User: How does an antibody grip a small protein at a site that mixes charged side chains, exposed backbone and nonpolar patches? The target is an Actinomycetes addiction module toxin of the HicA family.

Target sequence: MKPMSYRDLARRLRRAGCSIIRSSGRHEVWECPCGKHHAPVPNHGRGSVVAAGTVRSIITQLSCLPPGVVQ

Starting antibody Fv: VH: EVQLQQSGAELVKPGASVKLSCTASGFDVKYTHIHWVKQRPEKGLEWIGRIFPGLGFIKYDPKFQDKATITADTSSNTAYLQLSSLTSEDTAVYYCAGRYDSRLPYWGQGTTLTVSS VL: DIQMTQSPASLSASVGETVTITCRASGNIYNSLAWYQQKQGKSPQLLVYNAKNLADGVPSRFSGSGSGTQYSLKINSLQPEDFGSYYCQHLGDGTVTFGGGTKLEIK

Backbone model:
Amino acid sequence: MKPMSYRDLARRLRRAGCSIIRSSGRHEVWECPCGKHHAPVPNHGRGSVVAAGTVRSIITQLSCLPPGVVQ
Amino acid sequence: EVQLQQSGAELVKPGASVKLSCTASGFDVKYTHIHWVKQRPEKGLEWIGRIFPGLGFIKYDPKFQDKATITADTSSNTAYLQLSSLTSEDTAVYYCAGRYDSRLPYWGQGTTLTVSS
Amino acid sequence: DIQMTQSPASLSASVGETVTITCRASGNIYNSLAWYQQKQGKSPQLLVYNAKNLADGVPSRFSGSGSGTQYSLKINSLQPEDFGSYYCQHLGDGTVTFGGGTKLEIK
């Protein structure tokens, strides 16, 4: 799993059917397309880097996503 | 310009089925959620369900699980709502709406369905 | 599941008045709430999202507020074009729930 910009992560999550359901400051909560899974996603600006471990954690929490759909 | 264009008014008999359409322009439905909403004159807005066409995720309000079937055709950029076993309770205006996140900024013009003998 | 209770069901007001419409959730919805306006015979239009953010093109006389379970839409200095119906909406667990609506009529 590689780090990626917030912009790239958000684009991939939206194309996978995920939605931002709430946001506060520098953090958002994203919901998977099935509606049952949620993950916090840091947003420190569109170009900010989301670390590889954080990207992996987000994908793991959004567990209804097909393998590789975010990668 | 983003638009959702819905099919025309329908007059149908009880017991029949009907399929309503919603065609998007200005965006690709493949990567969006398209929602269906019912409105009867004496009742407010009722959410029926949504589809994410690109991955085939569909969710219904349990109240509509046995009444409605939501489908989409990404090649025509169109979502559909099929209603079965029609009764007078299905007489309403039906809206499609989108796109993503926790809000619906785009709405179709609505399709009036009248179920009458 | 979250239930949305909207009040009042109807409201009469004059042009120039300030009105407030409320929406109560059965549990914390963490500002995941939108407001819509629907004029007679037309589709709903988004006014506010994330409880407080005005949608593009919405006049600043509209404002959203609230947190937790209690949310409000305020319309300052009502204009003739503001009369119609208003709905709150929450999305959670993949489902959408609308409030029962408020009909705003000219006095």

Reply: It has to replace the water around polar groups with suitable partners while fitting closely over the nonpolar ones. All structures and binding outcomes here are computed predictions, not measurements. Numbering is sequential along each chain.

User: What happens with heavy Phe52Asp and light Asp93His?

Reply: Predicted binding is far weaker, and the mutant has no reliable pose. Phe52, in CDR-H2, originally covers target Arg15, Ala16 and Gly17, while Asp93, in CDR-L3, makes a backbone hydrogen bond to target Glu31. Burying a carboxylate in place of the ring is plausibly costly, though the mutations aren't separated.

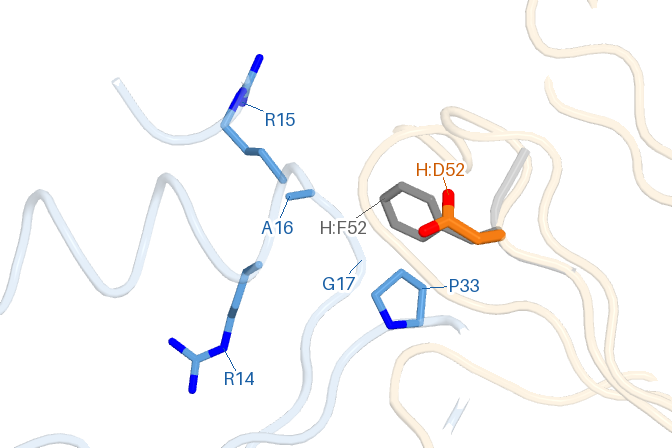
Heavy Phe52Asp laid onto the earlier pose near target Arg15, Ala16 and Gly17, with the old side chain gray, the new one orange and the target blue. The close-ups each come from a single predicted structure, whose polar contacts are dashed; the text goes by what most predictions agree on, which may be fewer bonds.

User: And heavy Arg103Tyr with light Asp93Gly?

Reply: Predicted affinity is higher, making this the working design. Gly93 keeps the backbone bond to target Glu31 without placing a negative charge beside it, which probably relieves repulsion. Neither residue at heavy 103 contacts the target steadily, but that mutation may contribute. Heavy Tyr31 loses its hydrogen bond to target Arg15.

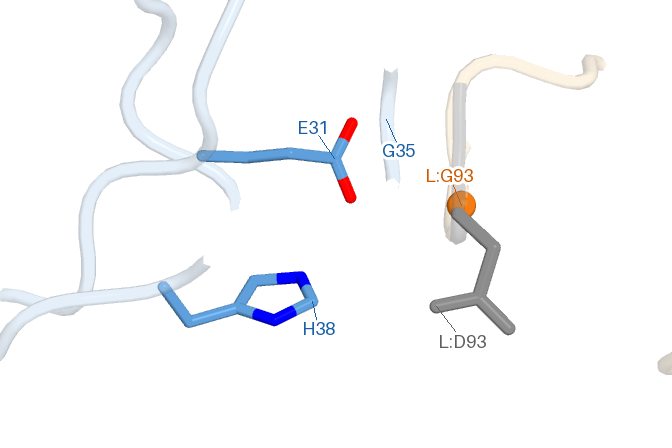
Light Asp93Gly beside target Glu31 and Gly35.

User: What about heavy Phe52Tyr and Asp101Ser?

Reply: The pair is expected to reduce affinity sharply, and no dependable pose emerges. Serine cannot reproduce the salt bridge from Asp101, in CDR-H3, to target Arg14, and tyrosine brings a hydroxyl to the nonpolar contact with target Ala16 and Gly17. Either could matter.

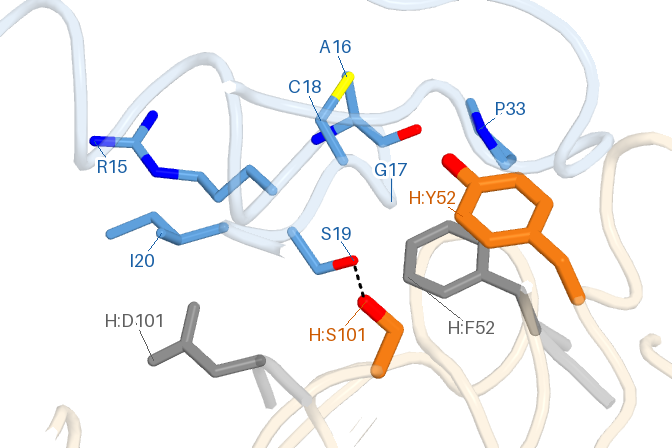
Heavy Phe52Tyr and Asp101Ser near target Ala16, Gly17 and Ile20.

User: Suppose heavy Phe52Tyr comes with heavy Arg50His instead?

Reply: That is computed to be unfavorable. Tyr52 leaves target Ala16 for Pro33 and hydrogen-bonds to the Gly17 backbone, while heavy His33 switches its bond from Gly17 to Pro33. The shorter His50 loses arginine's bond to the Pro33 backbone, and light Gly93 releases target Glu31. The rearranged network apparently fails to repay those losses.

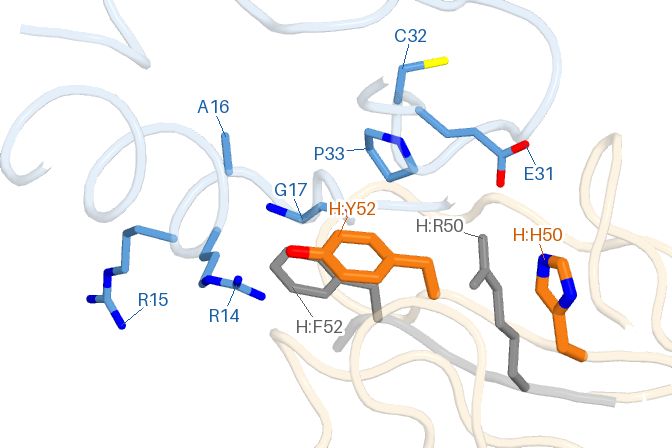
Heavy Phe52Tyr and Arg50His around target Gly17 and Pro33.

User: How do heavy Gly54Arg and light Asn53Thr fare?

Reply: Predicted binding is stronger, and both are carried forward. Where glycine made no lasting contact, Arg54 reaches the backbone of target Arg15, whose carbonyl suits a hydrogen-bond donor. Neighboring heavy Leu55 gains contact with target Val69. Light 53 stays off the target, so arginine is the likelier, though unproven, contributor.

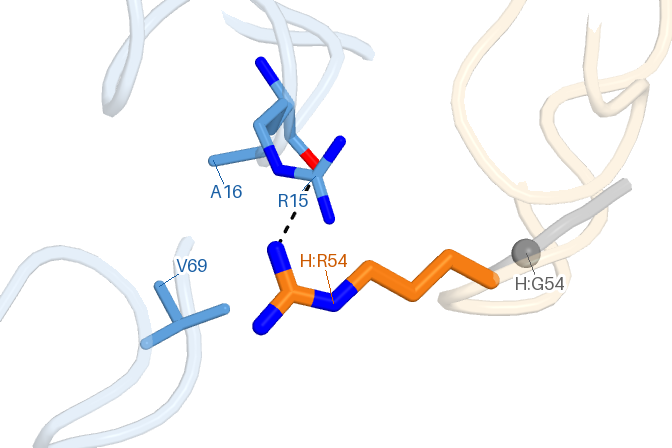
Heavy Gly54Arg near target Arg15 and Val69.

User: What do light Gly93Phe and Gly94Ser do?

Reply: They lower predicted affinity. Both positions keep their backbone bonds to target Glu31, and Phe93 also lies against Cys18, Ser19 and Glu31. However, heavy Leu55, Tyr100 and Ser102 lose contacts with target Val69, Arg14 and Ile20, respectively. The added bulk may shift how the antibody sits.

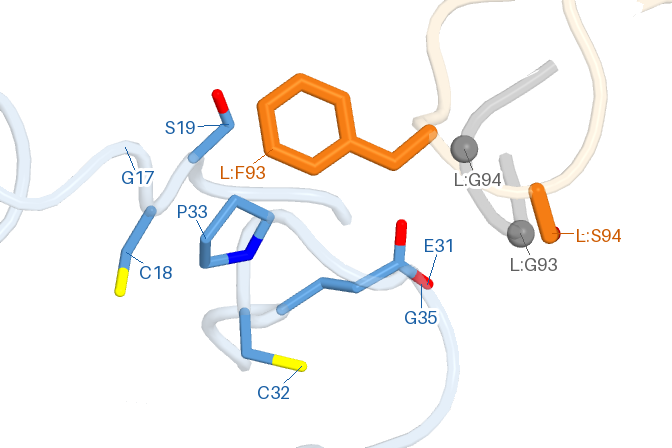
Light Gly93Phe and Gly94Ser near target Ser19 and Glu31, with the old binder laid onto the new pose.

User: And heavy Arg99Gln alone?

Reply: It is predicted to be beneficial and joins the working design. Arginine had no steady partner, whereas glutamine's neutral amide hydrogen-bonds to target Ser19. Heavy Tyr31, Tyr100 and Asp101 gain bonds to target Arg15, Arg14 and the Ile20 backbone, although Tyr100 loses one to Ser19 and Ser102 one to Ile20. Removing positive charge may also help against an arginine-rich surface.

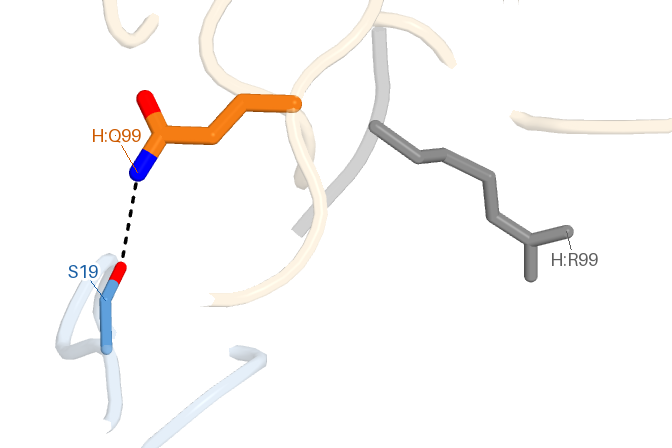
Heavy Arg99Gln beside target Ser19.

User: What about heavy Phe57Met?

Reply: Predicted affinity is about the same, so Phe57 stays. Methionine covers the same target residues, Pro33, Cys34 and Cys64, suggesting this patch needs nonpolar surface but not necessarily a ring. Heavy Arg54 adds a bond to the target Val69 backbone without evident benefit.

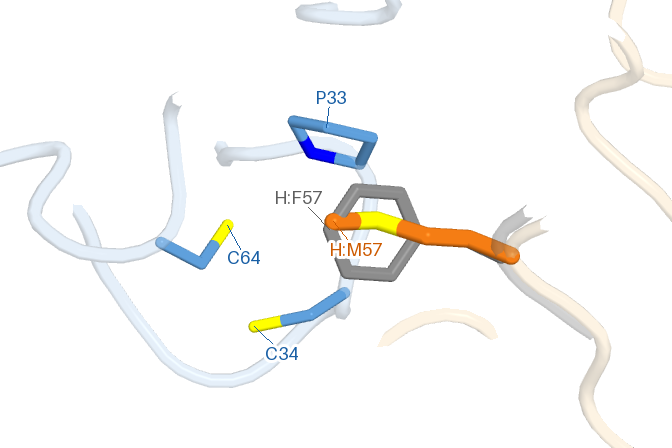
Heavy Phe57Met against target Pro33, Cys34 and Cys64.

User: What follows from heavy Tyr31Gln and Asp101Tyr?

Reply: Predicted binding is weaker. Gln31, in CDR-H1, still touches target Arg15 but lacks tyrosine's hydrogen bond. Tyr101 rests against target Ile20 and Trp30 and bonds to Ser19 through backbone, but gives up the Arg14 salt bridge, and heavy Tyr100 loses its bond to Arg14 too. Ring contact seems a poor substitute for these polar links.

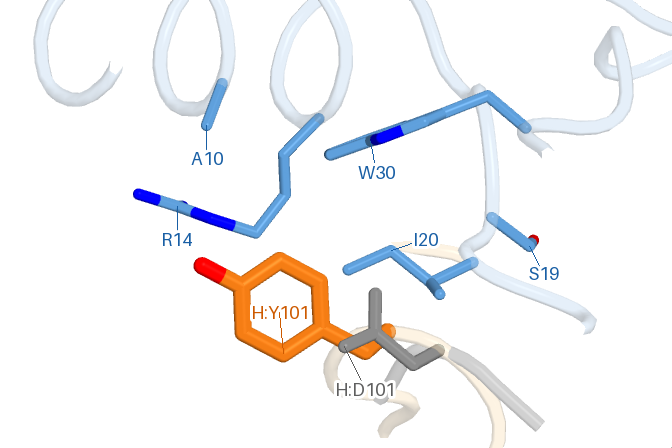
Heavy Asp101Tyr among target Arg14, Ile20 and Trp30.

User: And heavy Tyr100Leu with Asp101Leu?

Reply: This mutant is predicted to be deleterious. Leu100 loses tyrosine's hold on target Arg14. Leu101 touches Arg14 and Ile20 but cannot pair with a charge, so the arginine probably goes unsatisfied. Light Ser32 also loses its bond to the target Ile21 backbone.

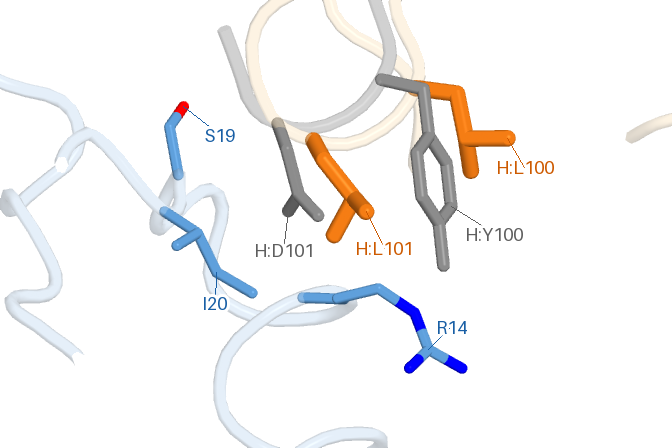
Heavy Tyr100Leu and Asp101Leu near target Arg14 and Ile20.

User: How about heavy Arg54Tyr and light Lys52Asn?

Reply: Together they are predicted to be roughly neutral, and neither is kept. Tyr54 only grazes target Arg15 and Val69, and light 52 remains off the target. Since arginine's backbone bond disappears at no clear cost, it may not explain the earlier gain by itself.

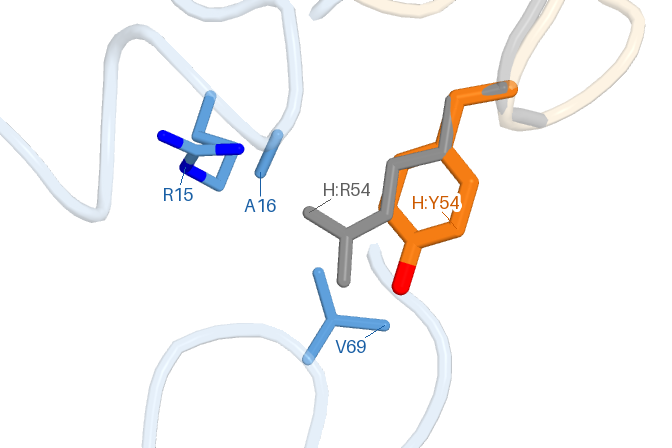
Heavy Arg54Tyr near target Arg15 and Val69.

User: What happens with heavy Ser102Asp and light Gly93Val?

Reply: Predicted binding hardly changes, so the working design stands. Asp102 trades serine's backbone pairing with target Ile20 for contact with Ile21. Val93 preserves the backbone bond to target Glu31, suggesting that a modest uncharged side chain fits there.

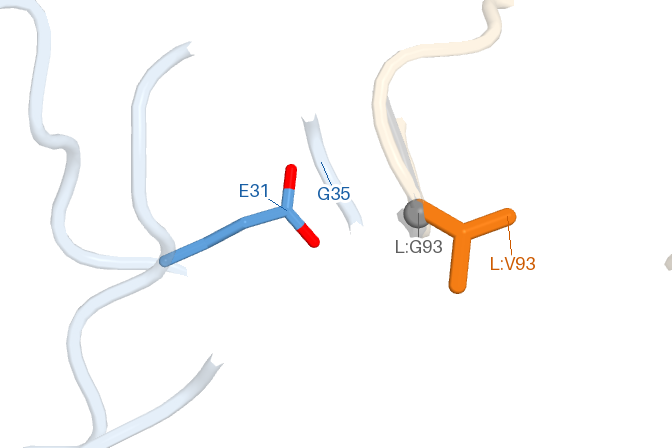
Light Gly93Val beside target Glu31 and Gly35.

User: And heavy Ser102Glu with light Ser32Arg?

Reply: These are expected to reduce affinity. Arg32, in CDR-L1, keeps serine's bond to the target Ile21 backbone and adds packing. Glu102 loses the Ile20 pairing and bonds to target Ser19, which heavy Gln99 releases. Its longer reach also brings negative charge near target Glu31, a plausible penalty, and light Gly94 loses its bond there.

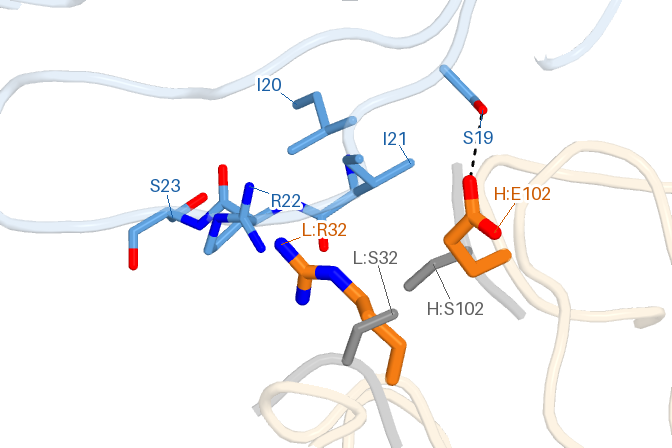
Heavy Ser102Glu and light Ser32Arg along target Ser19, Ile20 and Ile21.

User: What does light Gly94Lys do by itself?

Reply: It is computed to be unfavorable. Lysine forms no salt bridge with target Glu31, instead losing glycine's backbone bond and leaning on target Gly35. Heavy Ser102 also loses its pairing with target Ile20. The loop may depend on glycine's small size or flexibility here.

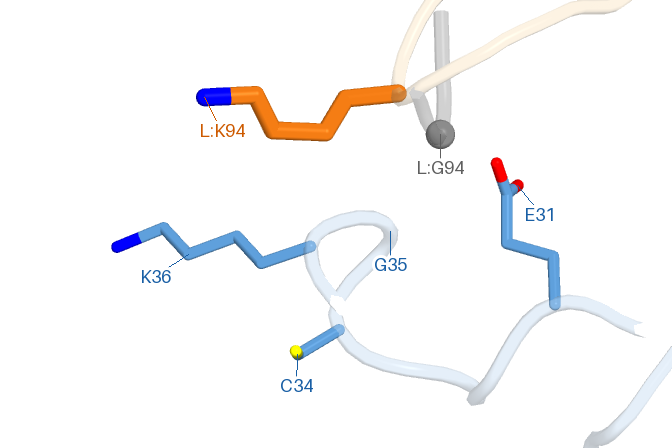
Light Gly94Lys near target Glu31, Gly35 and Lys36.

User: And heavy Phe52Met?

Reply: Predicted affinity is lower. Methionine touches target Ala16 and Gly17 just as phenylalanine does, so the contacts don't explain it. A flat, rigid ring may simply fit this shallow surface better.

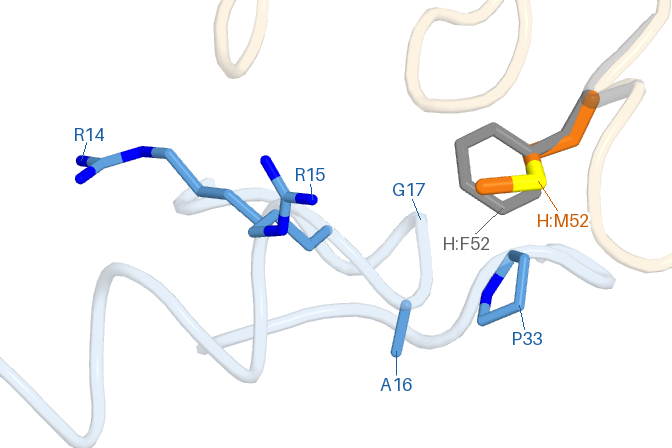
Heavy Phe52Met over target Ala16 and Gly17.

User: What about heavy Tyr100His?

Reply: The mutation is predicted to be about neutral and isn't adopted. Histidine still lies against target Arg14 without tyrosine's hydrogen bond, so ring contact may matter more than the hydroxyl.

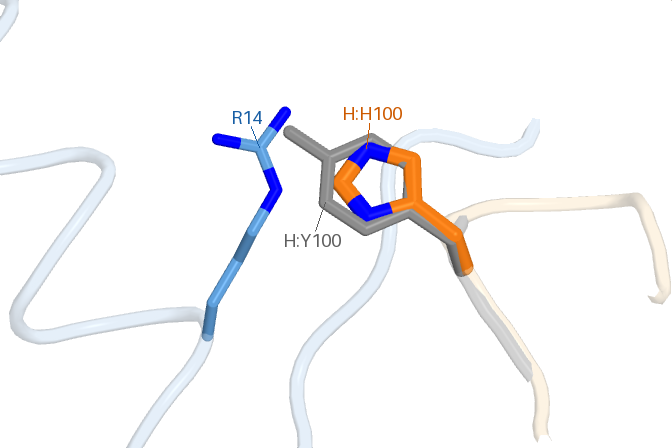
Heavy Tyr100His beside target Arg14.

User: And heavy Val29Leu?

Reply: Predicted binding is essentially unchanged, and valine stays. Neither side chain at this CDR-H1 position makes steady contact with the target.

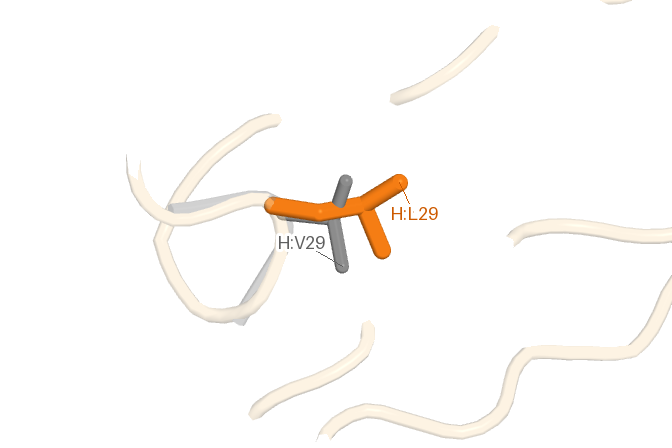
Heavy Val29Leu, with no target residue close enough to draw.

User: Which design comes out best overall?

Reply: The one carrying heavy Gly54Arg, Arg99Gln and Arg103Tyr with light Asn53Thr and Asp93Gly. Its predicted binding is far stronger than the starting antibody's, and its interface is modelled with confidence.

Final sequences: VH: EVQLQQSGAELVKPGASVKLSCTASGFDVKYTHIHWVKQRPEKGLEWIGRIFPRLGFIKYDPKFQDKATITADTSSNTAYLQLSSLTSEDTAVYYCAGQYDSYLPYWGQGTTLTVSS VL: DIQMTQSPASLSASVGETVTITCRASGNIYNSLAWYQQKQGKSPQLLVYNAKTLADGVPSRFSGSGSGTQYSLKINSLQPEDFGSYYCQHLGGGTVTFGGGTKLEIK

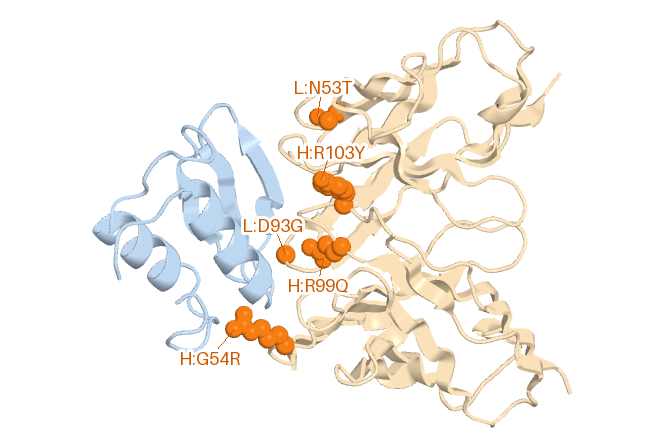
The final complex, with the target pale blue, the binder pale orange and side chains that differ from the start as orange spheres.

User: So what does this target want from a binder?

Reply: The predictions favor polar partners for its arginines and exposed backbone. In the heavy chain, that means Asp101 and a ring at 100 for target Arg14, Tyr31 for Arg15, neutral Gln99 for Ser19, and His33 and Arg50 for the Gly17 and Pro33 backbone. Much of this evidence comes from paired mutations.

For packing, they favor phenylalanine specifically at heavy 52, over target Ala16 and Gly17, while heavy 57 accepts phenylalanine or methionine against Pro33, Cys34 and Cys64. Heavy 54 appears to tolerate arginine or tyrosine.

Beside target Glu31, they favor backbone hydrogen bonds from a small uncharged residue at light 93 and glycine at light 94. They argue against placing negative charge near Glu31, crowding that light-chain loop, or trading the Arg14 salt bridge for nonpolar contact.